# Substitutions in a minibinder against a VapC toxin

An aspartate in a loop, just past a helix bearing further aspartates, marks the site studied here on a Sphingomonas type II toxin-antitoxin system VapC family toxin. The structures and binding effects below may be plausible, but all were computed rather than measured.

Target: MVDSNVLIDVFNRDPQWLDWSRAQIQRLNDDGHELVVNHVIVAEIATNFSSVGEMRDMLDQLDIEILPLNEDVAFAAGRAFRDYRRAHRERDAILADFLIGGQAATLSAPILTRDQSLYRRYFPDLTLITPETHHG

Starting binder: SEEEERIKREILKLMREAKTLPEFKRRVREMFMSGGGVSIEIVREMIRIAEEQRRELPEDAEEIQKVIEKRKNTLRLLQ

The predicted pose of the binder on its target:
């Protein structure tokens, strides 16, 4: 599953991360992985496009599929978010962040991301593909 | 820019030279991650190359046809 920060690196040509983010998209496709995003990730990248059609065309160009949310993912995300709020720690995370982790967990799918902190804490069984674990 | 156009023309060459479907699809993705947008003329050339590759890779013709249809949609959006 491809997190928004990796896609934004490519779309905005981030001067630090473009090369890493492009290389991971290419490597995962070359290795025969199915690259996916969910509707939360769609919402987070929407500002890079003028229409749904333009966005779908770009995702199709990168061989990235859109997966809809479902009741199982939403329920798992809601449970994890409740546990987060009960801890009364930092208030930087919102329910939407948990919908990304919840879907990857439901699929038993890795997450490609530059920001692992939430996933490592609240979805500890997920495989994470990050600059720290994959450097080139 | 001129450098971006040179990179895109090199990617077109690599698409034509691709010997496998995964290699061909990698070059398609590379085109759209190369920056600077992709002109109508480049997309038309990608379609012509994909049509040639459909003939050269007959076992992959169905998958290559999907690439052709996606690029025709790209062309409509640019017009």
């Amino acid at each position: 599953m491809v997190d928004s920060n990796v896609l934004i690196d490519v779309f905005n040509r981030d001067p630090q991360w473009l090369d890493w983010s492009r290389a991971q998209i290419q490597r995962l496709n070359d290795d025969g992985h199915e690259l996916v995003v969910n509707h939360v990730i769609v919402a987070e990248i929407a500002t890079n496009f003028s229409s749904v059609g333009e966005m779908r065309d770009m995702l199709d160009q990168l061989d990235i599929e859109i997966l809809p949310l479902n009741e199982d993912v939403a329920f798992a995300a809601g449970r994890a978010f409740r546990d987060y709020r009960r801890a009364h720690r930092e208030r930087d995370a919102i329910l939407a962040d948990f919908l990304i982790g919840g879907q990857a967990a439901t699929l038993s799918a890795p997450i490609l991301t530059r920001d692992q902190s939430l996933y490592r804490r609240y979805f500890p069984d997920l495989t994470l593909i990050t600059p720290e674990t994959h450097h080139g | 820019s001129e450098e971006e156009e040179r990179i895109k023309r090199e990617i077109l060459k690599l698409m034509r030279e691709a010997k496998t479907l995964p290699e061909f699809k990698r070059r398609v993705r590379e085109m759209f991650m190369s920056g600077g947008g992709v002109s109508i003329e480049i997309v038309r050339e990608m379609i012509r190359i994909a049509e040639e590759q459909r003939r050269e890779l007959p076992e992959d013709a169905e998958e290559i046809q999907k690439v052709i249809e996606k690029r025709k949609n790209t062309l409509r959006l640019l017009q």

That aspartate, Asp63, lay near the target's Asp30, Asp57 and Asp60, alongside nonpolar Val10, Ile25 and Leu62 and basic Arg13 and Arg22. The binder met this surface with helices 2 and 4. Each design was made from, and compared with, the best so far, called the parent. Substitutions always refer to the binder.

## K25R

K25R was predicted to make essentially no difference to binding. In helix 2, Lys25 had only grazed the target's Asp63, whereas arginine formed a salt bridge with it. An exposed ion pair may barely repay the cost of displacing water. The parent was retained.

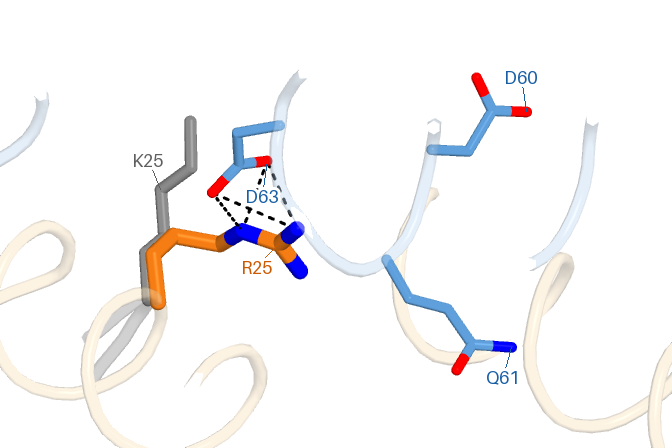
K25R near target Asp60, Gln61 and Asp63, with the old side chain gray, the new one orange and target residues blue. Dashes in these pictures mark polar contacts in a single prediction; the description keeps to bonds found in a majority of the models.

## R29Y and T74S

In silico, R29Y with T74S lowered affinity. Arg29 in helix 2 had formed salt bridges with the target's Asp30 and Asp63. Tyrosine lay against target Ile25 and hydrogen-bonded to the Leu62 backbone, but had no charge to offer the aspartates. In helix 4, serine kept Thr74's hydrogen bond to target Asp57 and lost the one to Gln61. Either change could have contributed, and neither was kept.

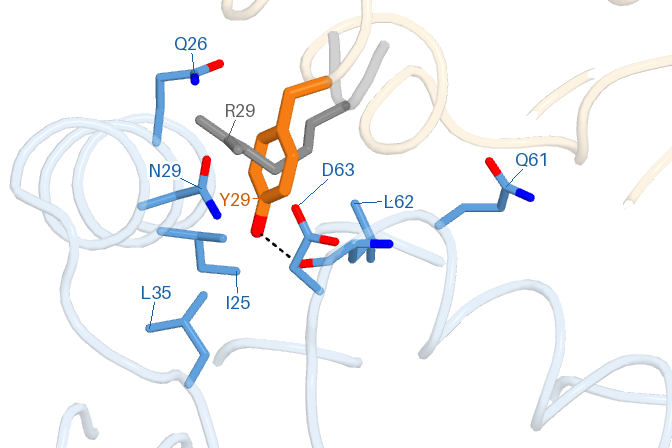
R29Y among target Ile25, Gln26, Asn29, Leu62 and Asp63.

## K25H and T74R

With K25H and T74R, predicted affinity fell sharply. No reliable bound arrangement emerged, leaving no new contacts to inspect. Lys25 had contributed little, but Thr74 had hydrogen-bonded to target Asp57 and Gln61, and a long arginine may not have fitted there. The pair was discarded.

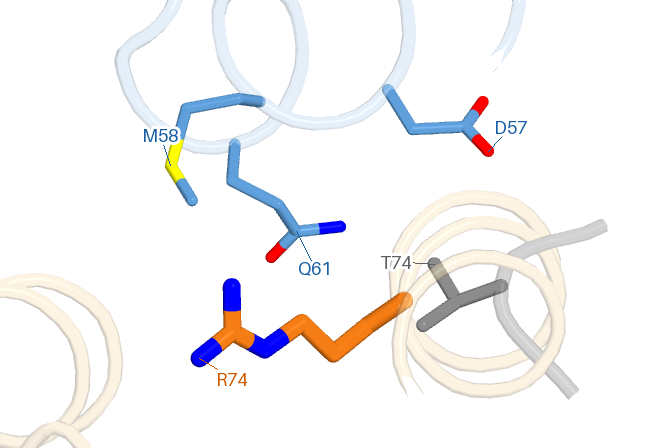
T74R beside target Asp57, Met58 and Gln61.

## R6E and N73R

When R6E and N73R were introduced into the parent, modelled binding improved. Asn73 in helix 4 had merely brushed target Asp57, while arginine reached Asp60 and formed a salt bridge. Position 6, in helix 1, made no lasting target contact with either side chain. The added charge pair is the likelier explanation, though it was not tested alone. This design became the parent.

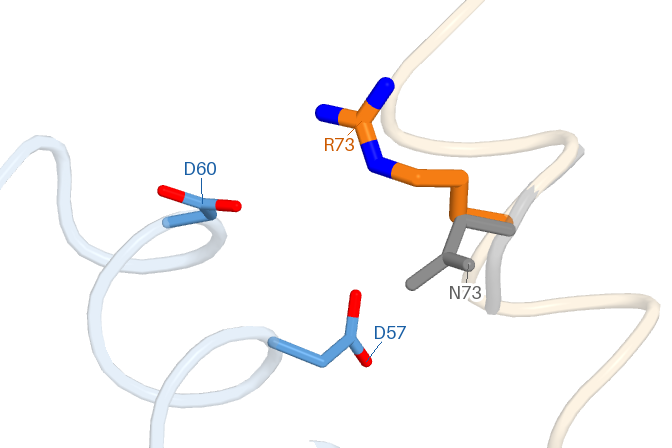
N73R near target Asp57 and Asp60.

## M33L and G35D

The predicted outcome of M33L and G35D was a large loss of binding. Met33 in helix 2 had nestled among the target's Val10, Arg22, Gln26 and Leu62. Leucine preserved the backbone hydrogen bonds to target Arg13 and Arg22 but no longer reached Val10. In the adjoining loop, aspartate replaced a glycine that had scarcely met the target, and formed salt bridges with those same arginines.

The new charge pairs were not enough. Shallower packing or the loss of glycine's backbone freedom may have outweighed them, and the parent stayed.

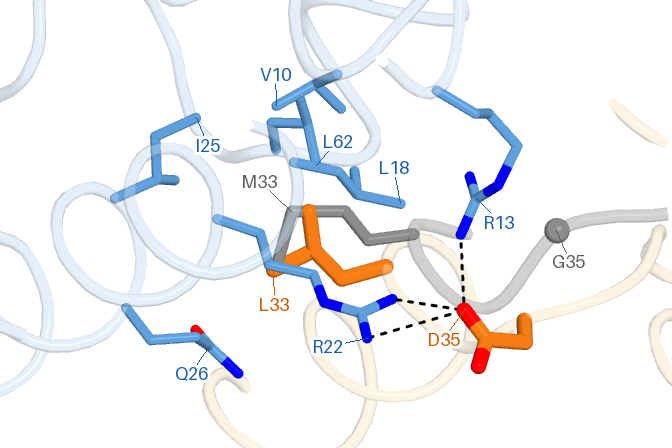
M33L and G35D with target Val10, Arg13, Arg22, Gln26 and Leu62.

## P22K and E51R

P22K with E51R was predicted to impair binding severely. Pro22 in helix 2 had been at the fringe of target Asp30, and Glu51 in helix 3 had made no persistent target contact. The variant could not be placed with confidence, and the parent's contacts did not explain why. It was set aside.

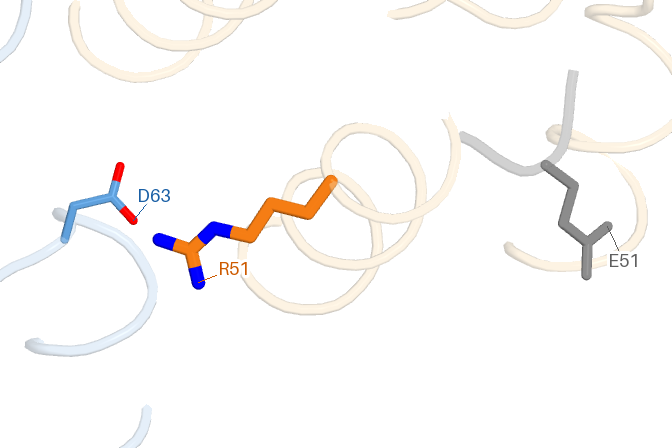
E51R and target Asp63, with the variant overlaid on the parent's pose.

## R29A and F32V

In silico, R29A with F32V greatly lowered affinity. The complex was too uncertain to interpret, but both substitutions shortened helix 2 side chains that had touched the target. Alanine could not reproduce Arg29's salt bridges or its hydrogen bond to target Gln26, and valine offered less surface than Phe32 had laid against target Gln61. Neither was carried forward.

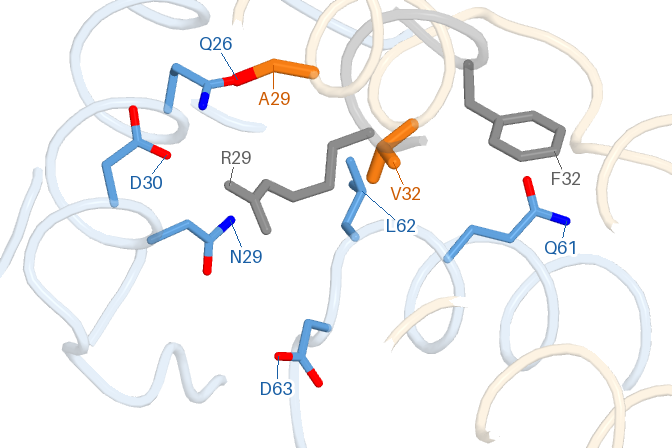
R29A and F32V facing target Gln26, Asp30, Gln61 and Asp63.

## R26L and R29M

With R26L and R29M, expected affinity dropped steeply, and no dependable binding mode was found. The binder's Arg26 and Arg29, about a helical turn apart, had both paired with target Asp30. Nonpolar replacements presumably left that carboxylate without a partner. The parent was kept.

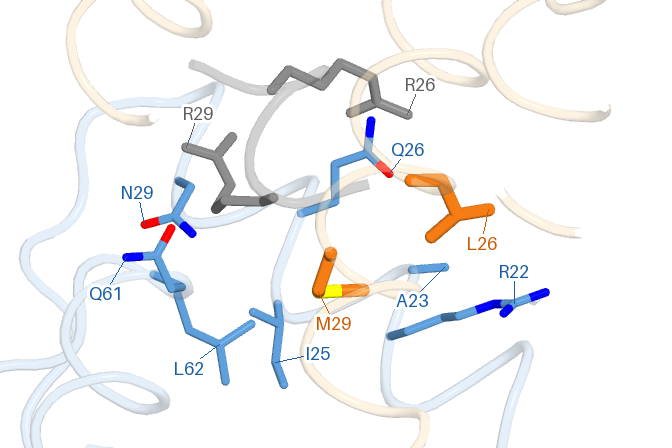
R26L and R29M near target Ile25, Gln26, Asn29 and Leu62.

## F32M and L77T

When F32M and L77T were introduced, modelled binding was greatly weakened. Methionine kept Phe32's contact with target Gln61 and added Met58. In helix 4, however, Leu77 had rested against target Asp57, and threonine lost steady contact. The binder's Arg73 also lost its salt bridge, while Lys25 gained one to target Asp63. A looser helix 4 or the missing aromatic ring could account for the result, and both substitutions were dropped.

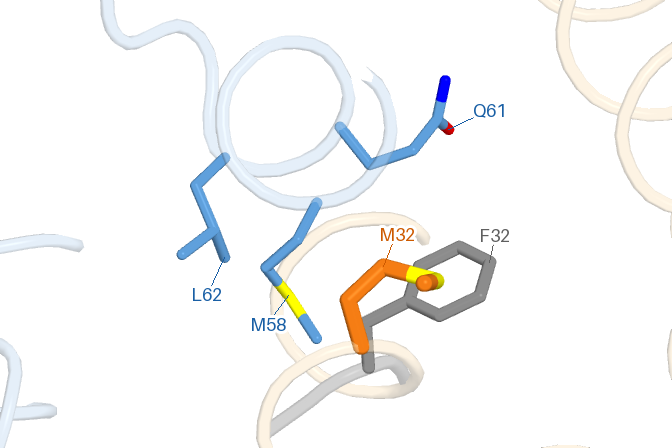
F32M beside target Met58, Gln61 and Leu62.

## P22K and F24L

The computed outcome of P22K and F24L was an improvement in binding. Unlike proline, Lys22 lay firmly against target Asp30 and hydrogen-bonded to its backbone. Position 24, also in helix 2, had no steady target contact before or after. Farther away, the binder's Lys70 gained bonds to target Asp63 and the Asp60 backbone, and Arg71 traded a salt bridge with target Asp57 for a hydrogen bond to Gln61.

This design became the parent. Since P22K had fared badly alongside E51R, its companion substitution evidently mattered, and lysine cannot take sole credit.

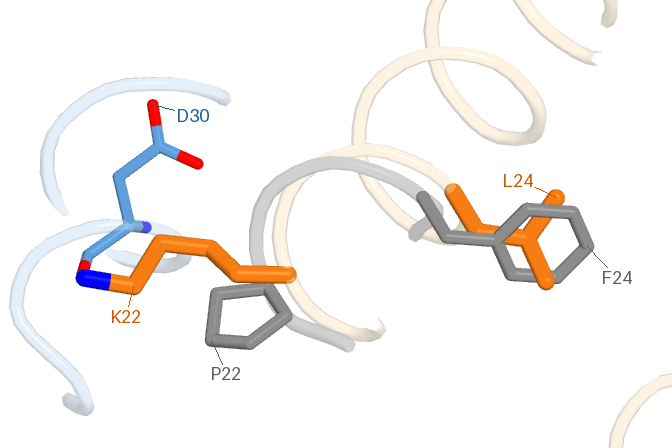
P22K and F24L with target Asp30.

## S34N and R73A

S34N with R73A was predicted to impair binding greatly. Ser34, in the loop after helix 2, had skimmed target Arg13 and Arg22. Asn34 made a backbone hydrogen bond to Arg13, but the binder's Met33 lost its own. Arg73 had only lightly touched target Asp60 in this parent, and alanine just brushed Asp57. These small shifts hardly explained so large a loss, though removing a positive charge near the aspartates may have mattered. The parent stood.

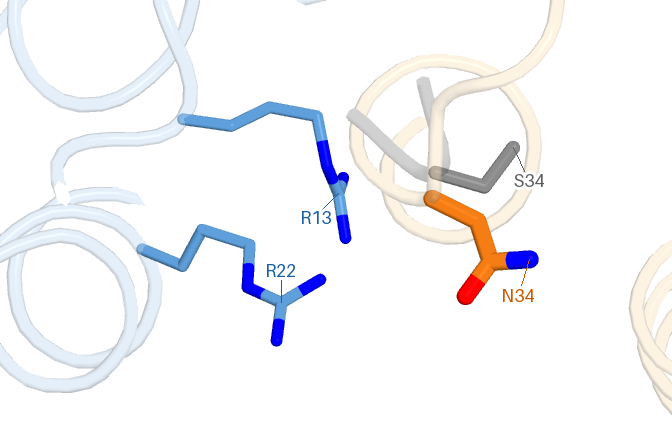
S34N near target Arg13 and Arg22.

## R26Q and R29K

In silico, R26Q with R29K lowered affinity drastically, yielding no trustworthy complex. Glutamine removed one charge facing target Asp30. Lysine kept the other, but lacked the broad guanidinium group with which Arg29 had engaged target Asp30 and Asp63. Chemically similar replacements were thus insufficient, at least together, and were not kept.

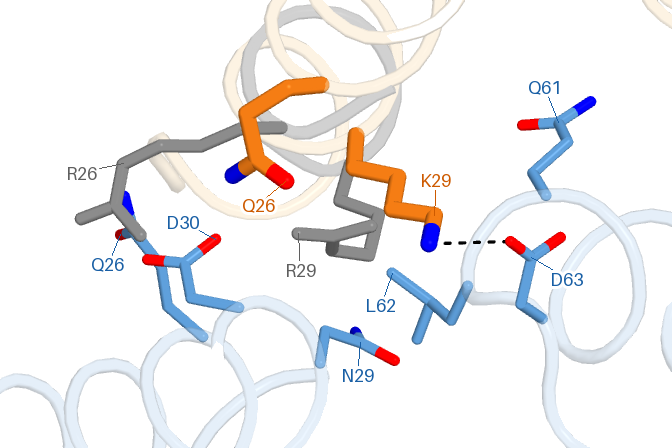
R26Q and R29K opposite target Gln26, Asp30 and Asp63.

## K70H

With K70H, predicted affinity decreased. Lys70 in helix 4 had formed salt bridges with target Asp60 and Asp63 and a hydrogen bond to the Asp60 backbone. Histidine, shorter and mostly neutral, only rested against Asp60. This single substitution suggested that reach and positive charge both suit the position, and lysine stayed.

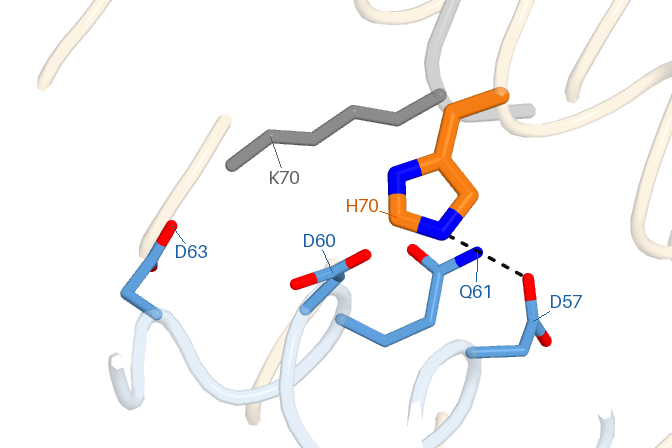
K70H among target Asp57, Asp60, Gln61 and Asp63.

## M33V and K70N

When M33V and K70N were introduced, modelled binding was much weaker and the binder's placement became uncertain. Short, branched valine probably could not follow Met33 in among target Val10, Ile25 and Leu62, while asparagine could not replace Lys70's salt bridges. Their separate costs remained unknown, and the parent was retained.

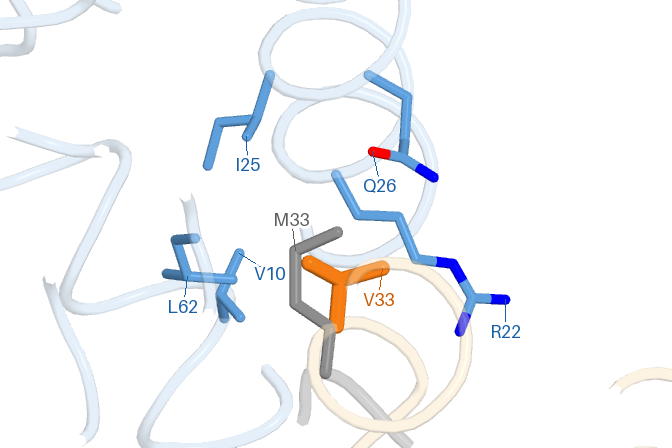
M33V facing target Val10, Arg22, Ile25, Gln26 and Leu62.

## R29W

The predicted outcome of R29W was a large loss of binding. Like tyrosine before it, tryptophan contacted target Ile25, Gln26 and Leu62 and hydrogen-bonded to the Leu62 backbone, but gave up the salt bridges to Asp30 and Asp63. The binder's Lys22 also lost its hold on Asp30. Made alone, this substitution showed that aromatic bulk was a poor exchange for arginine in the model. It was rejected.

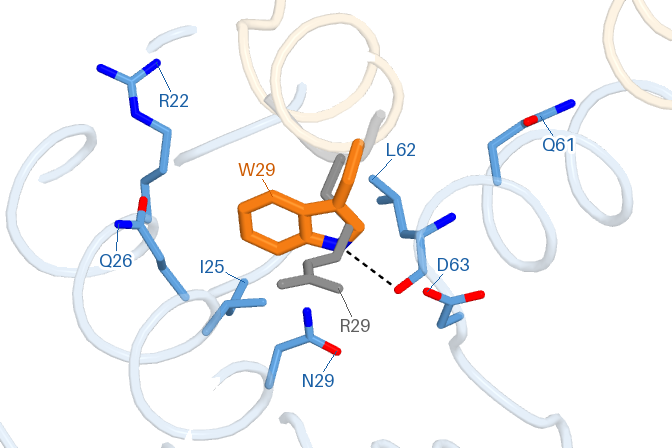
R29W among target Ile25, Gln26, Asn29, Leu62 and Asp63.

## R71L

R71L was predicted to improve binding. Arg71 in helix 4 had hydrogen-bonded to target Gln61, which leucine only grazed. Elsewhere, the binder's Ser34 gained a backbone hydrogen bond to target Arg13, and Arg26 lost its packing against Asp30. The contacts did not explain the gain, since the same Ser34 bond had appeared with K70H and R29W. Leucine may have steadied the helix or eased crowding of positive charges. It was carried forward.

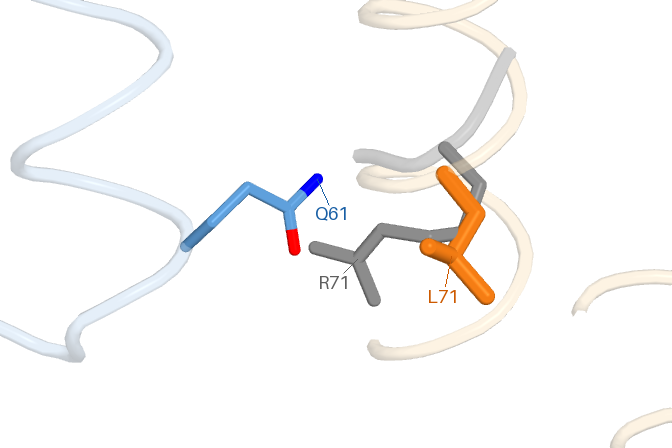
R71L beside target Gln61.

## The final design

The best design carried R6E, P22K, F24L, R71L and N73R. It was predicted to bind far better than the starting binder, with a confidently modelled interface.

Final binder: SEEEEEIKREILKLMREAKTLKELKRRVREMFMSGGGVSIEIVREMIRIAEEQRRELPEDAEEIQKVIEKLKRTLRLLQ

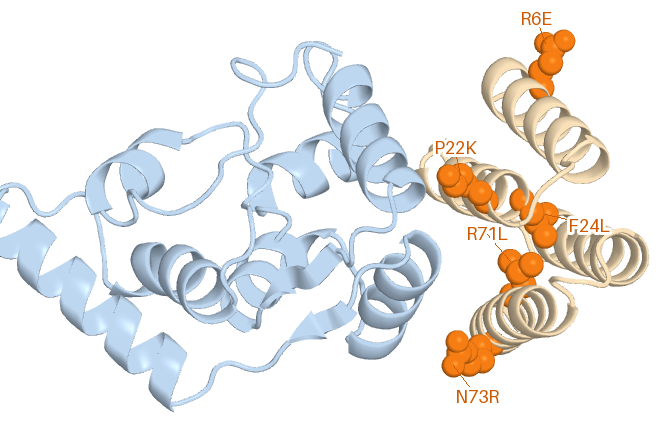
The final complex, with the target pale blue, the binder pale orange and side chains that differ from the start shown as orange spheres.

## What the predictions favor

The predictions favor long, positively charged side chains facing the target's aspartates. On helix 2, that means Arg29 between target Asp30 and Asp63, supported at Asp30 by Arg26 and Lys22. On helix 4, it means Lys70 near target Asp60 and Asp63, and Arg73 paired with Asp60. The evidence is most direct for positions 29 and 70, which were each changed alone.

They also favor keeping flexible Met33 in the patch formed by target Val10, Ile25 and Leu62, with the backbone around it bonded to Arg13 and Arg22. Aromatic Phe32 against target Gln61, small polar Thr74 at Asp57 and Gln61, and nonpolar Leu77 against Asp57 complete the interface, although these positions were only changed in pairs.

The changes to avoid are replacing Arg29, neutralizing Lys70 and shortening the side chains that pack against the target. Extra contacts were no guarantee of better predicted binding: a new salt bridge at position 25 made little difference, while at position 71 leucine was preferred to a hydrogen-bonding arginine.